# A nanobody against a bacterial CoA-binding domain

The target was a bacterial CoA-binding domain-containing protein: MLSEETIYSFLNARSLAVFGVSRDPEKYGYKVYKTLKEKWLRVFAINPRADEVDGDPVYPNLHALPETPEAIVTVVPPEVTKQVVTDVLAAGIRKIWMQPGSEHEEAVRQAQESGATVVHGGPCIMVVAKTHLR

The starting binder was a nanobody: QVKLQESGGGLVQPGESLTLSCAVSVRVSSILYLGWYRQAPGKQREMVASITIGGRTYYLDSVKGRFTVSRDNTKNTVKLQMNSLKPEDTAIYYCNAIILDDDEMSQYWGQGTQVTVSS

The two are predicted to dock like this:
């Protein structure tokens, strides 16, 4: 079930990290990153296969970030999301947005059992951000 | 090129049913997600129903119990059975697909199909 309260709780995060940022402008992860950079002051890009996107740094993993983000967004295949959620929860992060196609059933359960706010199952953050933020 | 083809929209009376269909022309990649969004004039586009690669379904609260999403993986088709239609269901309905190609995700939208429920 999708809850507006869950969505708004996530949208109030002050900093985000995006897993799966691509340098290819035609890819979902690029578009998500660029859209979020327009709406948030602090958005970090994470991808172990890249070192920059449009001149912005891309970090290999969560531990390489200059600070712990309040919330994260996954734009990676479901099996990758499973490991990302394990790492994210271990770092104390409790706001998780799984983009359409990125959710993993076990990862959702694990995060919810840990008390995390989890958006999954349909909402695209690009669509929601355009309609709910400025 | 990936293309999404919606069909099944139309004009109906309150309480009637419609079935929307979306065919995804995918030749070389796996479909991770299929879903339906809708947008009424002057309103935000909103997710209505979706189905993941694992078969889990999600619904907007206002359509839960009335709408059913299903997919046929052999035909790369998603359907939305809409029962007990109400005037507030009037909107353009868009098919959305997330596809894995070259180990990266891509998002595609259909052109939309109009559903009108007379008031």
């Amino acid at each position: 079930m999708l809850s507006e309260e869950t969505i708004y709780s996530f949208l109030n995060a002050r900093s985000l990290a995006v897993f799966g940022v691509s340098r290819d402008p035609e890819k979902y992860g690029y578009k998500v990153y660029k859209t979020l950079k327009e709406k948030w002051l602090r958005v970090f890009a994470i991808n172990p296969r890249a070192d920059e996107v449009d001149g912005d740094p891309v970090y290999p993993n969560l531990h390489a970030l200059p600070e712990t983000p309040e919330a994260i967004v996954t734009v990676v295949p479901p099996e990758v999301t499973k490991q990302v959620v394990t790492d994210v929860l271990a770092a104390g992060i409790r706001k998780i947005w799984m983009q359409p196609g990125s959710e993993h059933e076990e990862a959702v359960r694990q995060a919810q059992e840990s008390g995390a706010t989890v958006v999954h199952g349909g909402p695209c953050i690009m669509v929601v951000a355009k309609t709910h933020l400025r | 090129q990936v293309k999404l083809q919606e069909s099944g929209g139309g004009l109906v009376q309150p309480g009637e049913s419609l079935t929307l269909s979306c065919a995804v022309s995918v030749r070389v990649s796996s479909i991770l997600y299929l879903g339906w969004y809708r947008q009424a004039p002057g309103k935000q586009r909103e997710m209505v129903a979706s189905i993941t690669i694992g078969g889990r379904t999600y619904y907007l609260d206002s359509v839960k119990g009335r709408f059913t999403v299903s997919r046929d993986n052999t035909k790369n088709t998603v359907k939305l059975q809409m029962n007990s239609l109400k005037p507030e269901d009037t909107a353009i309905y868009y098919c959305n697909a997330i596809i894995l190609d070259d180990d990266e995700m891509s998002q595609y939208w259909g052109q939309g199909t109009q559903v009108t429920v007379s008031s």

Residues were numbered sequentially along each chain, not by an antibody scheme. Nothing was measured: all structures were predicted, and effects on binding were inferred from the modelled interfaces.

The nanobody's CDR3 lay across target Lys27, Tyr28 and the Val75–Pro77 stretch. CDR1 met the target loop at Pro100 and Gly101, while CDR2 faced target Glu103, Glu105 and His120–Gly122. Each mutant was compared with the template, meaning the best design up to that point.

## CDR3 and the surrounding contacts

The first mutant combined I31V and M105L. Binder Ile31 had no steady contact, whereas Met105 made a backbone hydrogen bond with target Tyr28 and packed against Tyr28, Val75, Val76, Gly101 and Ser102. Predicted affinity was essentially unchanged, and the template stayed. Val31 made no steady contact either, and Leu105 kept everything except target Gly101, suggesting that either flexible or branched aliphatic chains fitted there.

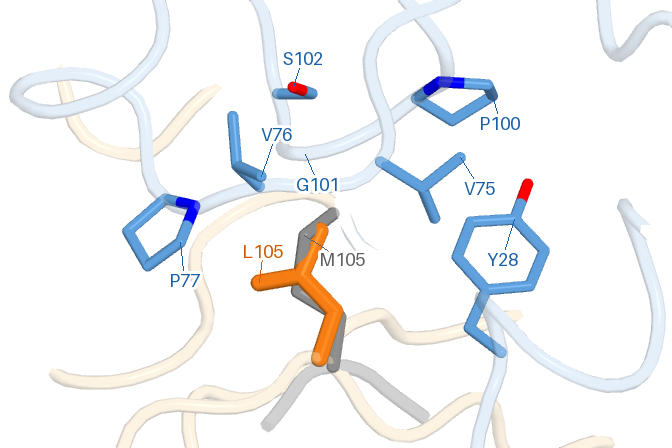
M105L beside target Tyr28, Val75 and Val76, with the old side chain gray, the new one orange and target residues blue. Only one of the repeated predictions is pictured each time, with dashes for its possible hydrogen bonds; the text follows the consensus of the predictions, so the two can differ.

R56T and L100T altered binder Arg56, salt-bridged to target Glu105, and Leu100, which rested on target Pro77. The pair came out level in the prediction and was not kept. Thr56 hydrogen-bonded to Glu105, so a neutral donor apparently could stand in for the charge. Thr100 only grazed Pro77, while binder Leu32 gained contact with target Pro78.

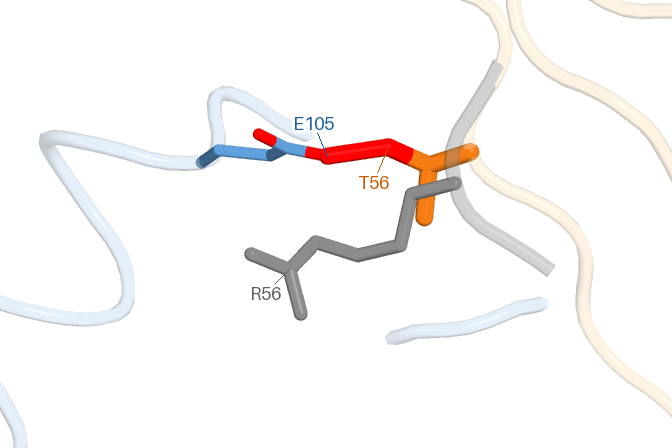
R56T next to target Glu105.

Y33H came with D101W. Binder Tyr33 had packed against target Pro100 and Gly122 and hydrogen-bonded to the Gly122 backbone, while Asp101 had a backbone hydrogen bond to target Lys27. The mutant was predicted to bind about as well, leaving the template in place. His33 lay against target Pro100 and Gly101, and Trp101 hardly reached Lys27. Neither original hydrogen bond seemed indispensable here.

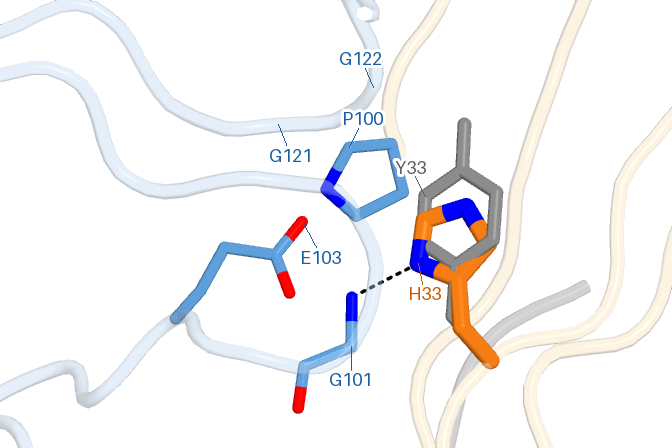
Y33H among target Pro100, Gly101 and Gly122.

Y33H was next paired with S50A, which removed a binder hydroxyl bonded to the backbone of target Gly121. Again the prediction showed no real difference, and neither mutation was kept. His33 packed as before, Ala50 had no steady partner, and binder Tyr58 lost target His120. The contacts did not explain why these losses cost so little.

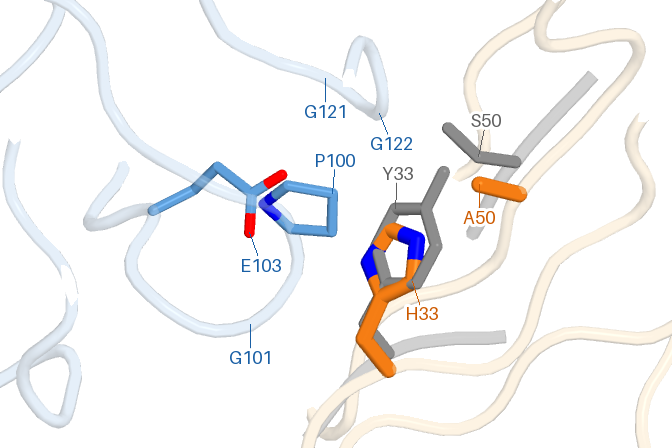
Y33H and S50A near target Pro100, Gly121 and Gly122.

R56T and M105L were then combined, replacing the salt bridge to target Glu105 and the methionine beside target Tyr28. This mutant came out ahead in the prediction and became the template. Binder Thr56 hydrogen-bonded to Glu105 and Leu105 kept most of the methionine's contacts, although Tyr58 lost target His120. Each mutation had appeared in a neutral pair, and the contacts offered no clear reason for their joint gain.

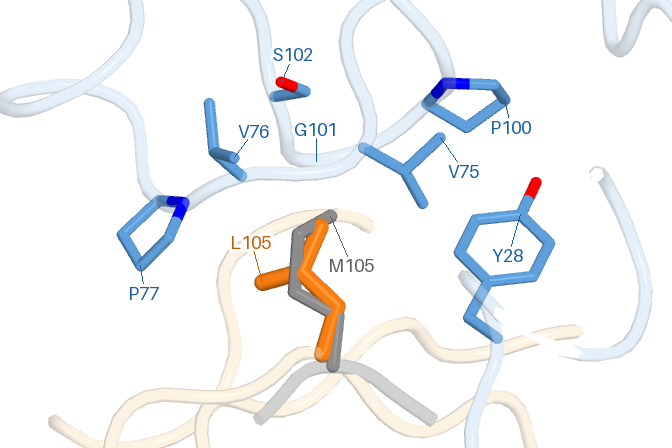
M105L against target Tyr28, Val75, Val76 and Ser102.

## The aromatic positions and the Lys27 edge

Y58F and L105W changed binder Tyr58, now touching only target Gly121, and Leu105, lodged between target Tyr28 and Val75. Predicted affinity was far lower, and the mutant was dropped. No reliable binding pose emerged. The bulky indole plausibly overfilled the leucine's space, but the loss of the tyrosine hydroxyl could not be assessed separately.

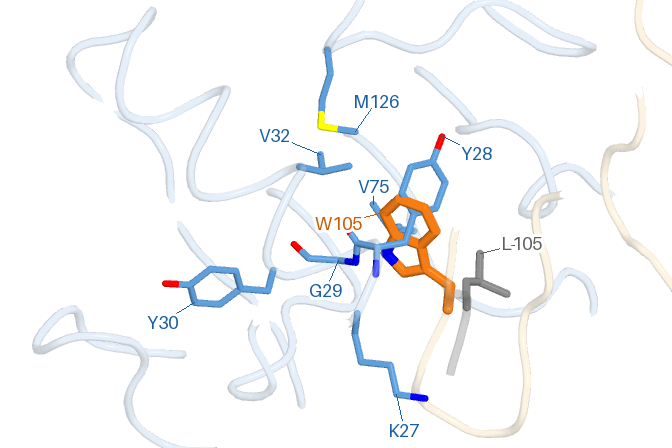
L105W laid onto the template's pose, near target Tyr28, Gly29 and Val75.

A triple mutant carried Y33N, Y58I and S106N. In the template, binder Tyr33 contacted target Pro100 and Gly122, Tyr58 lay on target Gly121, and Ser106 hydrogen-bonded to target Lys27. It came out behind in the prediction and was discarded. Asn33 retained only Pro100, Ile58 touched target Leu2 and Gly121, and Asn106 kept its bond. Binder Glu104 gained a salt bridge to Lys27, but hydrogen bonds from binder Thr56, Asp101 and Glu104 disappeared, which may have outweighed it.

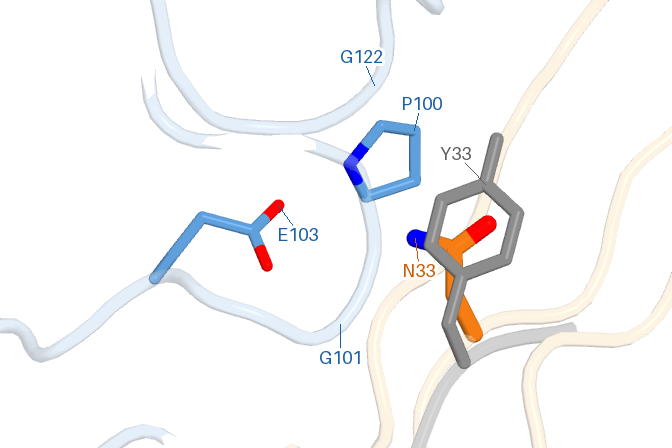
Y33N near target Pro100 and Gly122.

L32P and D101Y replaced binder Leu32, which brushed target Pro78 and Gly101, and Asp101, which by now held target Lys27 through both a backbone hydrogen bond and a salt bridge. The pair was expected to reduce affinity sharply, so the template stayed. Pro32 had no steady contact, and Tyr101 kept only the backbone bond. Since tryptophan at binder position 101 had been tolerated earlier, proline's constraint on CDR1 was a suspect, alongside the lost salt bridge.

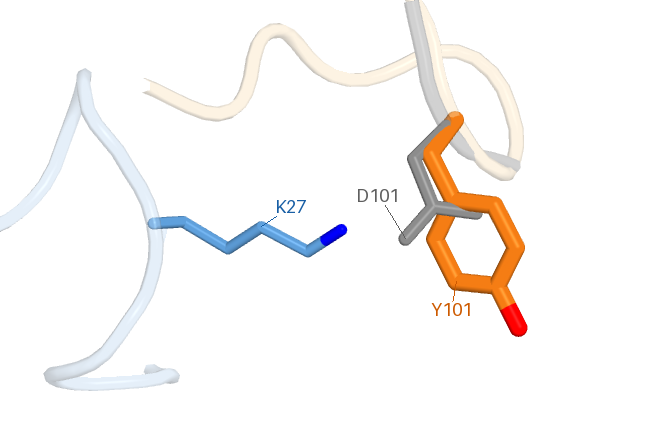
D101Y beside target Lys27.

## CDR1 and CDR2 along the Pro100–Glu105 stretch

Y33N returned with I98V and L100T. Binder Tyr33 had bridged target Pro100 and Gly122, Ile98 had packed against target Tyr28, Pro100 and Gly101, and Leu100 against target Pro77. The mutant was predicted to bind better, and all three mutations entered the template. Asn33 kept Pro100 and hydrogen-bonded to target Glu103 and the Gly121 backbone. Val98 preserved its packing, Thr100 lost its contact, and binder Tyr58 regained target His120, though two hydrogen bonds to target Lys27 went. The new polar contacts may have helped, but Asn33 had not made them in its earlier setting, so they seemed to depend on context.

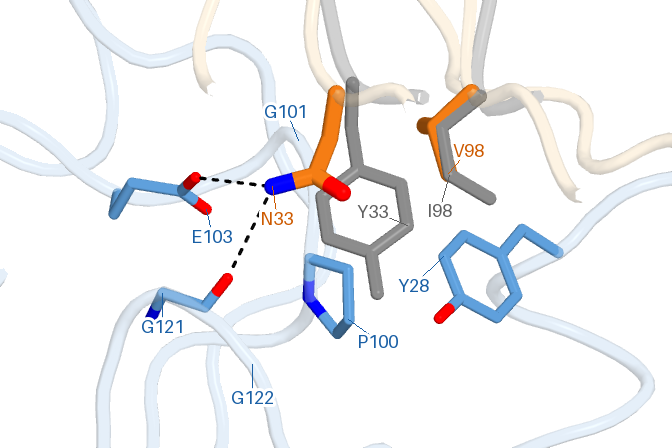
Y33N and I98V with target Tyr28, Pro100, Glu103 and Gly121.

L32N and T52I followed, at binder Leu32, now against target Pro78 and Gly101, and Thr52, against target Glu103. Predicted affinity was higher, making this the new template. Asn32 hydrogen-bonded to the Gly101 backbone, and Ile52 packed against target Glu105. Binder Thr100 touched target Pro77, and Asp101 recovered both bonds to target Lys27 as Glu104 lost its salt bridge there. Glycine leaves its backbone accessible, which probably suited an amide partner, though neither mutation was tested alone.

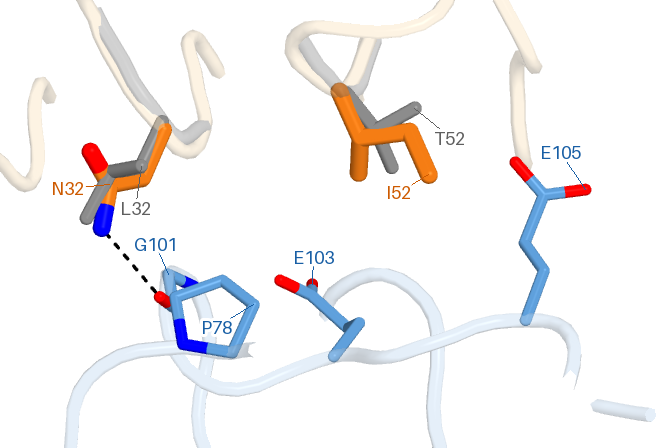
L32N and T52I near target Pro78, Gly101, Glu103 and Glu105.

S50A and Y58I removed binder Ser50, bonded to the target Gly121 backbone, and Tyr58, which hydrogen-bonded to target His120 and covered His120 and Gly121. The mutant was predicted to bind worse and was set aside. Ala50 made no steady contact, Ile58 touched only Gly121, and binder Ile52 shifted from target Glu105 to Glu103. S50A had been tolerated before, so losing the tyrosine's flat ring and hydroxyl was the likelier cause.

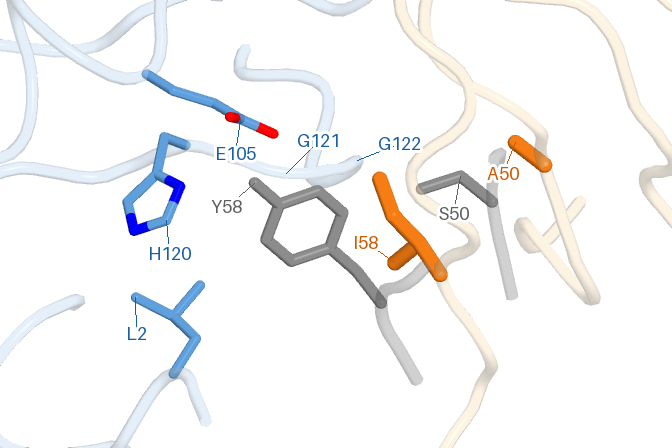
Y58I and S50A facing target His120, Gly121 and Gly122.

## The Val75–Pro78 stretch and the charged rim

I53S, D103E and L105M were made together. Binder Ile53 had no steady partner, Asp103 skimmed target Pro77, and Leu105 now reached target Pro77 and Gly101 besides its earlier contacts. Predicted affinity was lower, and the template was retained. Ser53 stayed out of contact, binder Glu103 formed a salt bridge with target Arg49, and Met105 lost Pro77. Hydrogen bonds from binder Tyr58 and Asp101 also vanished, so the new ion pair apparently did not offset the other changes.

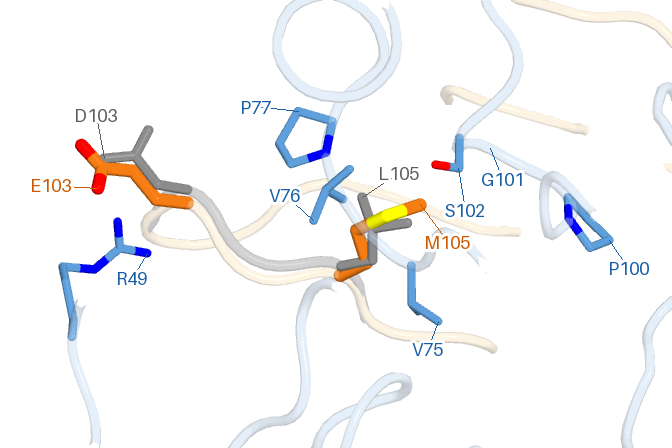
L105M and D103E near target Arg49, Val75, Val76 and Pro77.

N32Y and S50D replaced binder Asn32 and Ser50, bonded to the backbones of target Gly101 and Gly121 respectively. This pair fell far behind in the prediction and was not adopted. Tyr32 packed against target Pro77, Pro78 and Gly101, and Asp50 against Gly121 and Gly122, but neither kept its hydrogen bond. Asp50 also sat close to target Glu103, which lost its bond to binder Asn33. Repulsion between the carboxylates probably contributed.

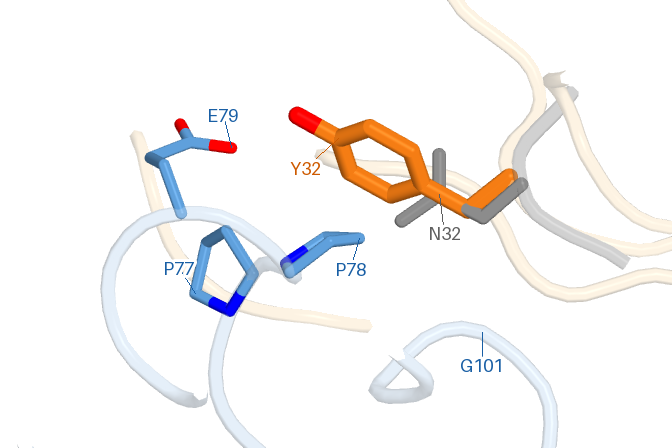
N32Y beside target Pro77, Pro78 and Gly101.

N33E and L105Y changed binder Asn33, partner of target Pro100 and Glu103, and Leu105, in the hollow by target Tyr28. Predicted affinity dropped steeply, leaving the template unchanged. The complex could not be modelled with confidence. Glu33 may have repelled Glu103, and Tyr105, like tryptophan before it, may have been too large.

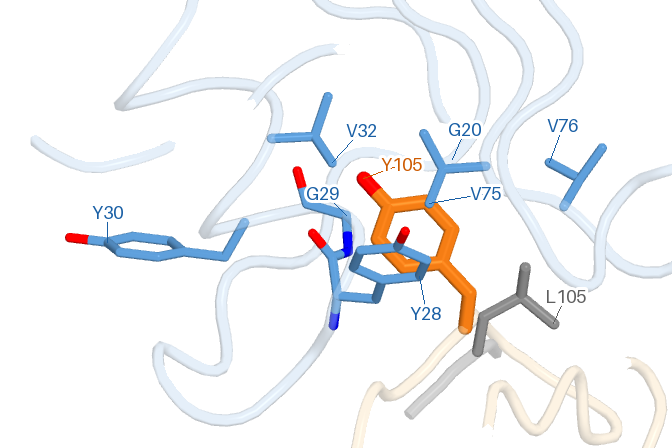
L105Y laid onto the template's pose, near target Tyr28, Val75 and Val76.

N33D and Y58R altered the binder residues hydrogen-bonded to target Glu103 and His120 respectively. Together they were expected to reduce affinity and were not carried forward. Asp33 stayed on target Pro100 and bonded to the Gly101 backbone, while Arg58 left His120 and formed a salt bridge with Glu103. Binder Asp102 gained a backbone bond to target Arg49, but Tyr37 and Ser50 lost theirs to target Gly122 and Gly121. Loosening along that loop may have outweighed the gains.

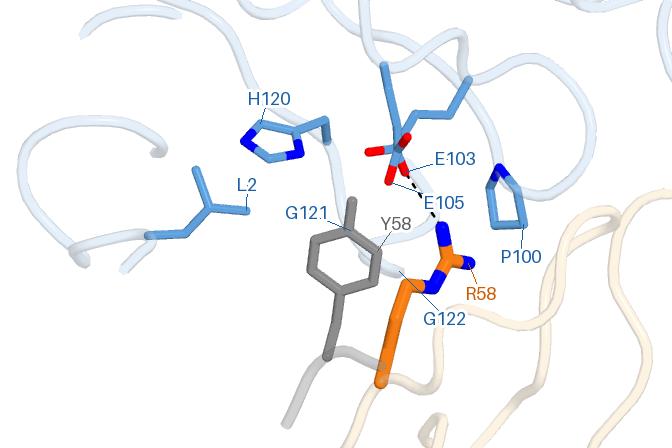
Y58R among target Glu103, His120 and Gly121.

N32S and S106F replaced binder Asn32, bonded to the target Gly101 backbone, and Ser106, bonded to target Lys27. The mutant was predicted to bind much worse and was dropped. Both new residues merely packed against those partners. Binder Asp101 lost both bonds to Lys27, although Glu104 gained a salt bridge to it. Serine was perhaps too short to reach Gly101, and phenylalanine had no polar group for the lysine.

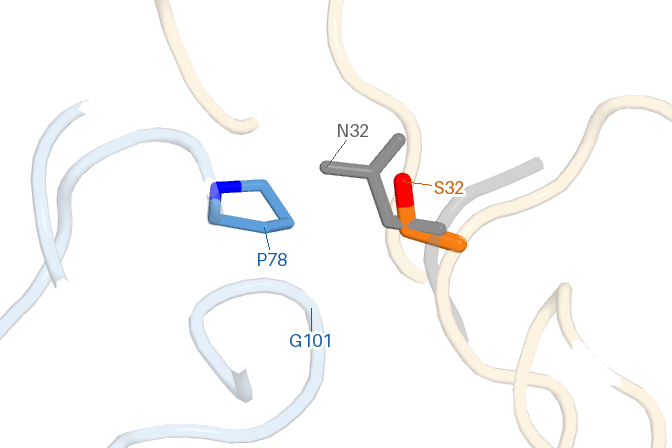
N32S near target Pro78 and Gly101.

## What the target favored

The best design carried L32N, Y33N, T52I, R56T, I98V, L100T and M105L, and came out far ahead of the start in the prediction, with a confidently modelled interface: QVKLQESGGGLVQPGESLTLSCAVSVRVSSINNLGWYRQAPGKQREMVASIIIGGTTYYLDSVKGRFTVSRDNTKNTVKLQMNSLKPEDTAIYYCNAVITDDDELSQYWGQGTQVTVSS

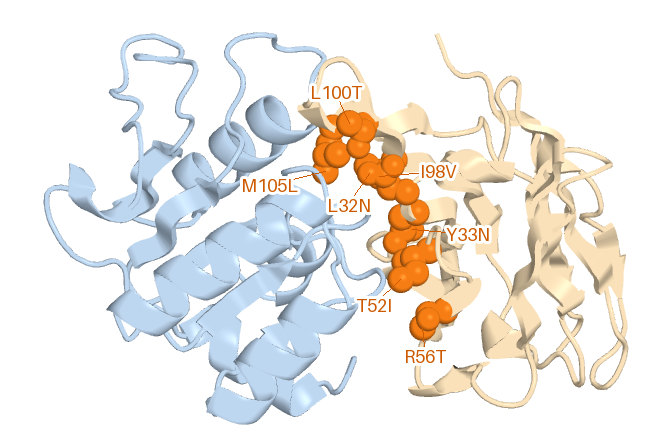
The final complex, with the target pale blue, the binder pale orange and side chains that differ from the start as orange spheres.

The predictions favored an aliphatic core, with binder Leu105 against target Tyr28 and Val75–Pro77, and Val98 against Tyr28 and Pro100. Around it they favored neutral hydrogen-bonding side chains: binder Asn32 for the target Gly101 backbone, Asn33 for Glu103, Ser50 for Gly121, Thr56 for Glu105 and Tyr58 for His120. Binder Ile52 added packing against target Glu105, while Asp101 and Ser106 gave target Lys27 acidic and polar partners.

The predictions disfavored mutants with aromatics at binder position 105, acids at 33 or 50 near target Glu103, proline, tyrosine or serine at 32, phenylalanine at 106, or any tested replacement of Tyr58. Because mutations always came in groups, these preferences remained inferences from combinations.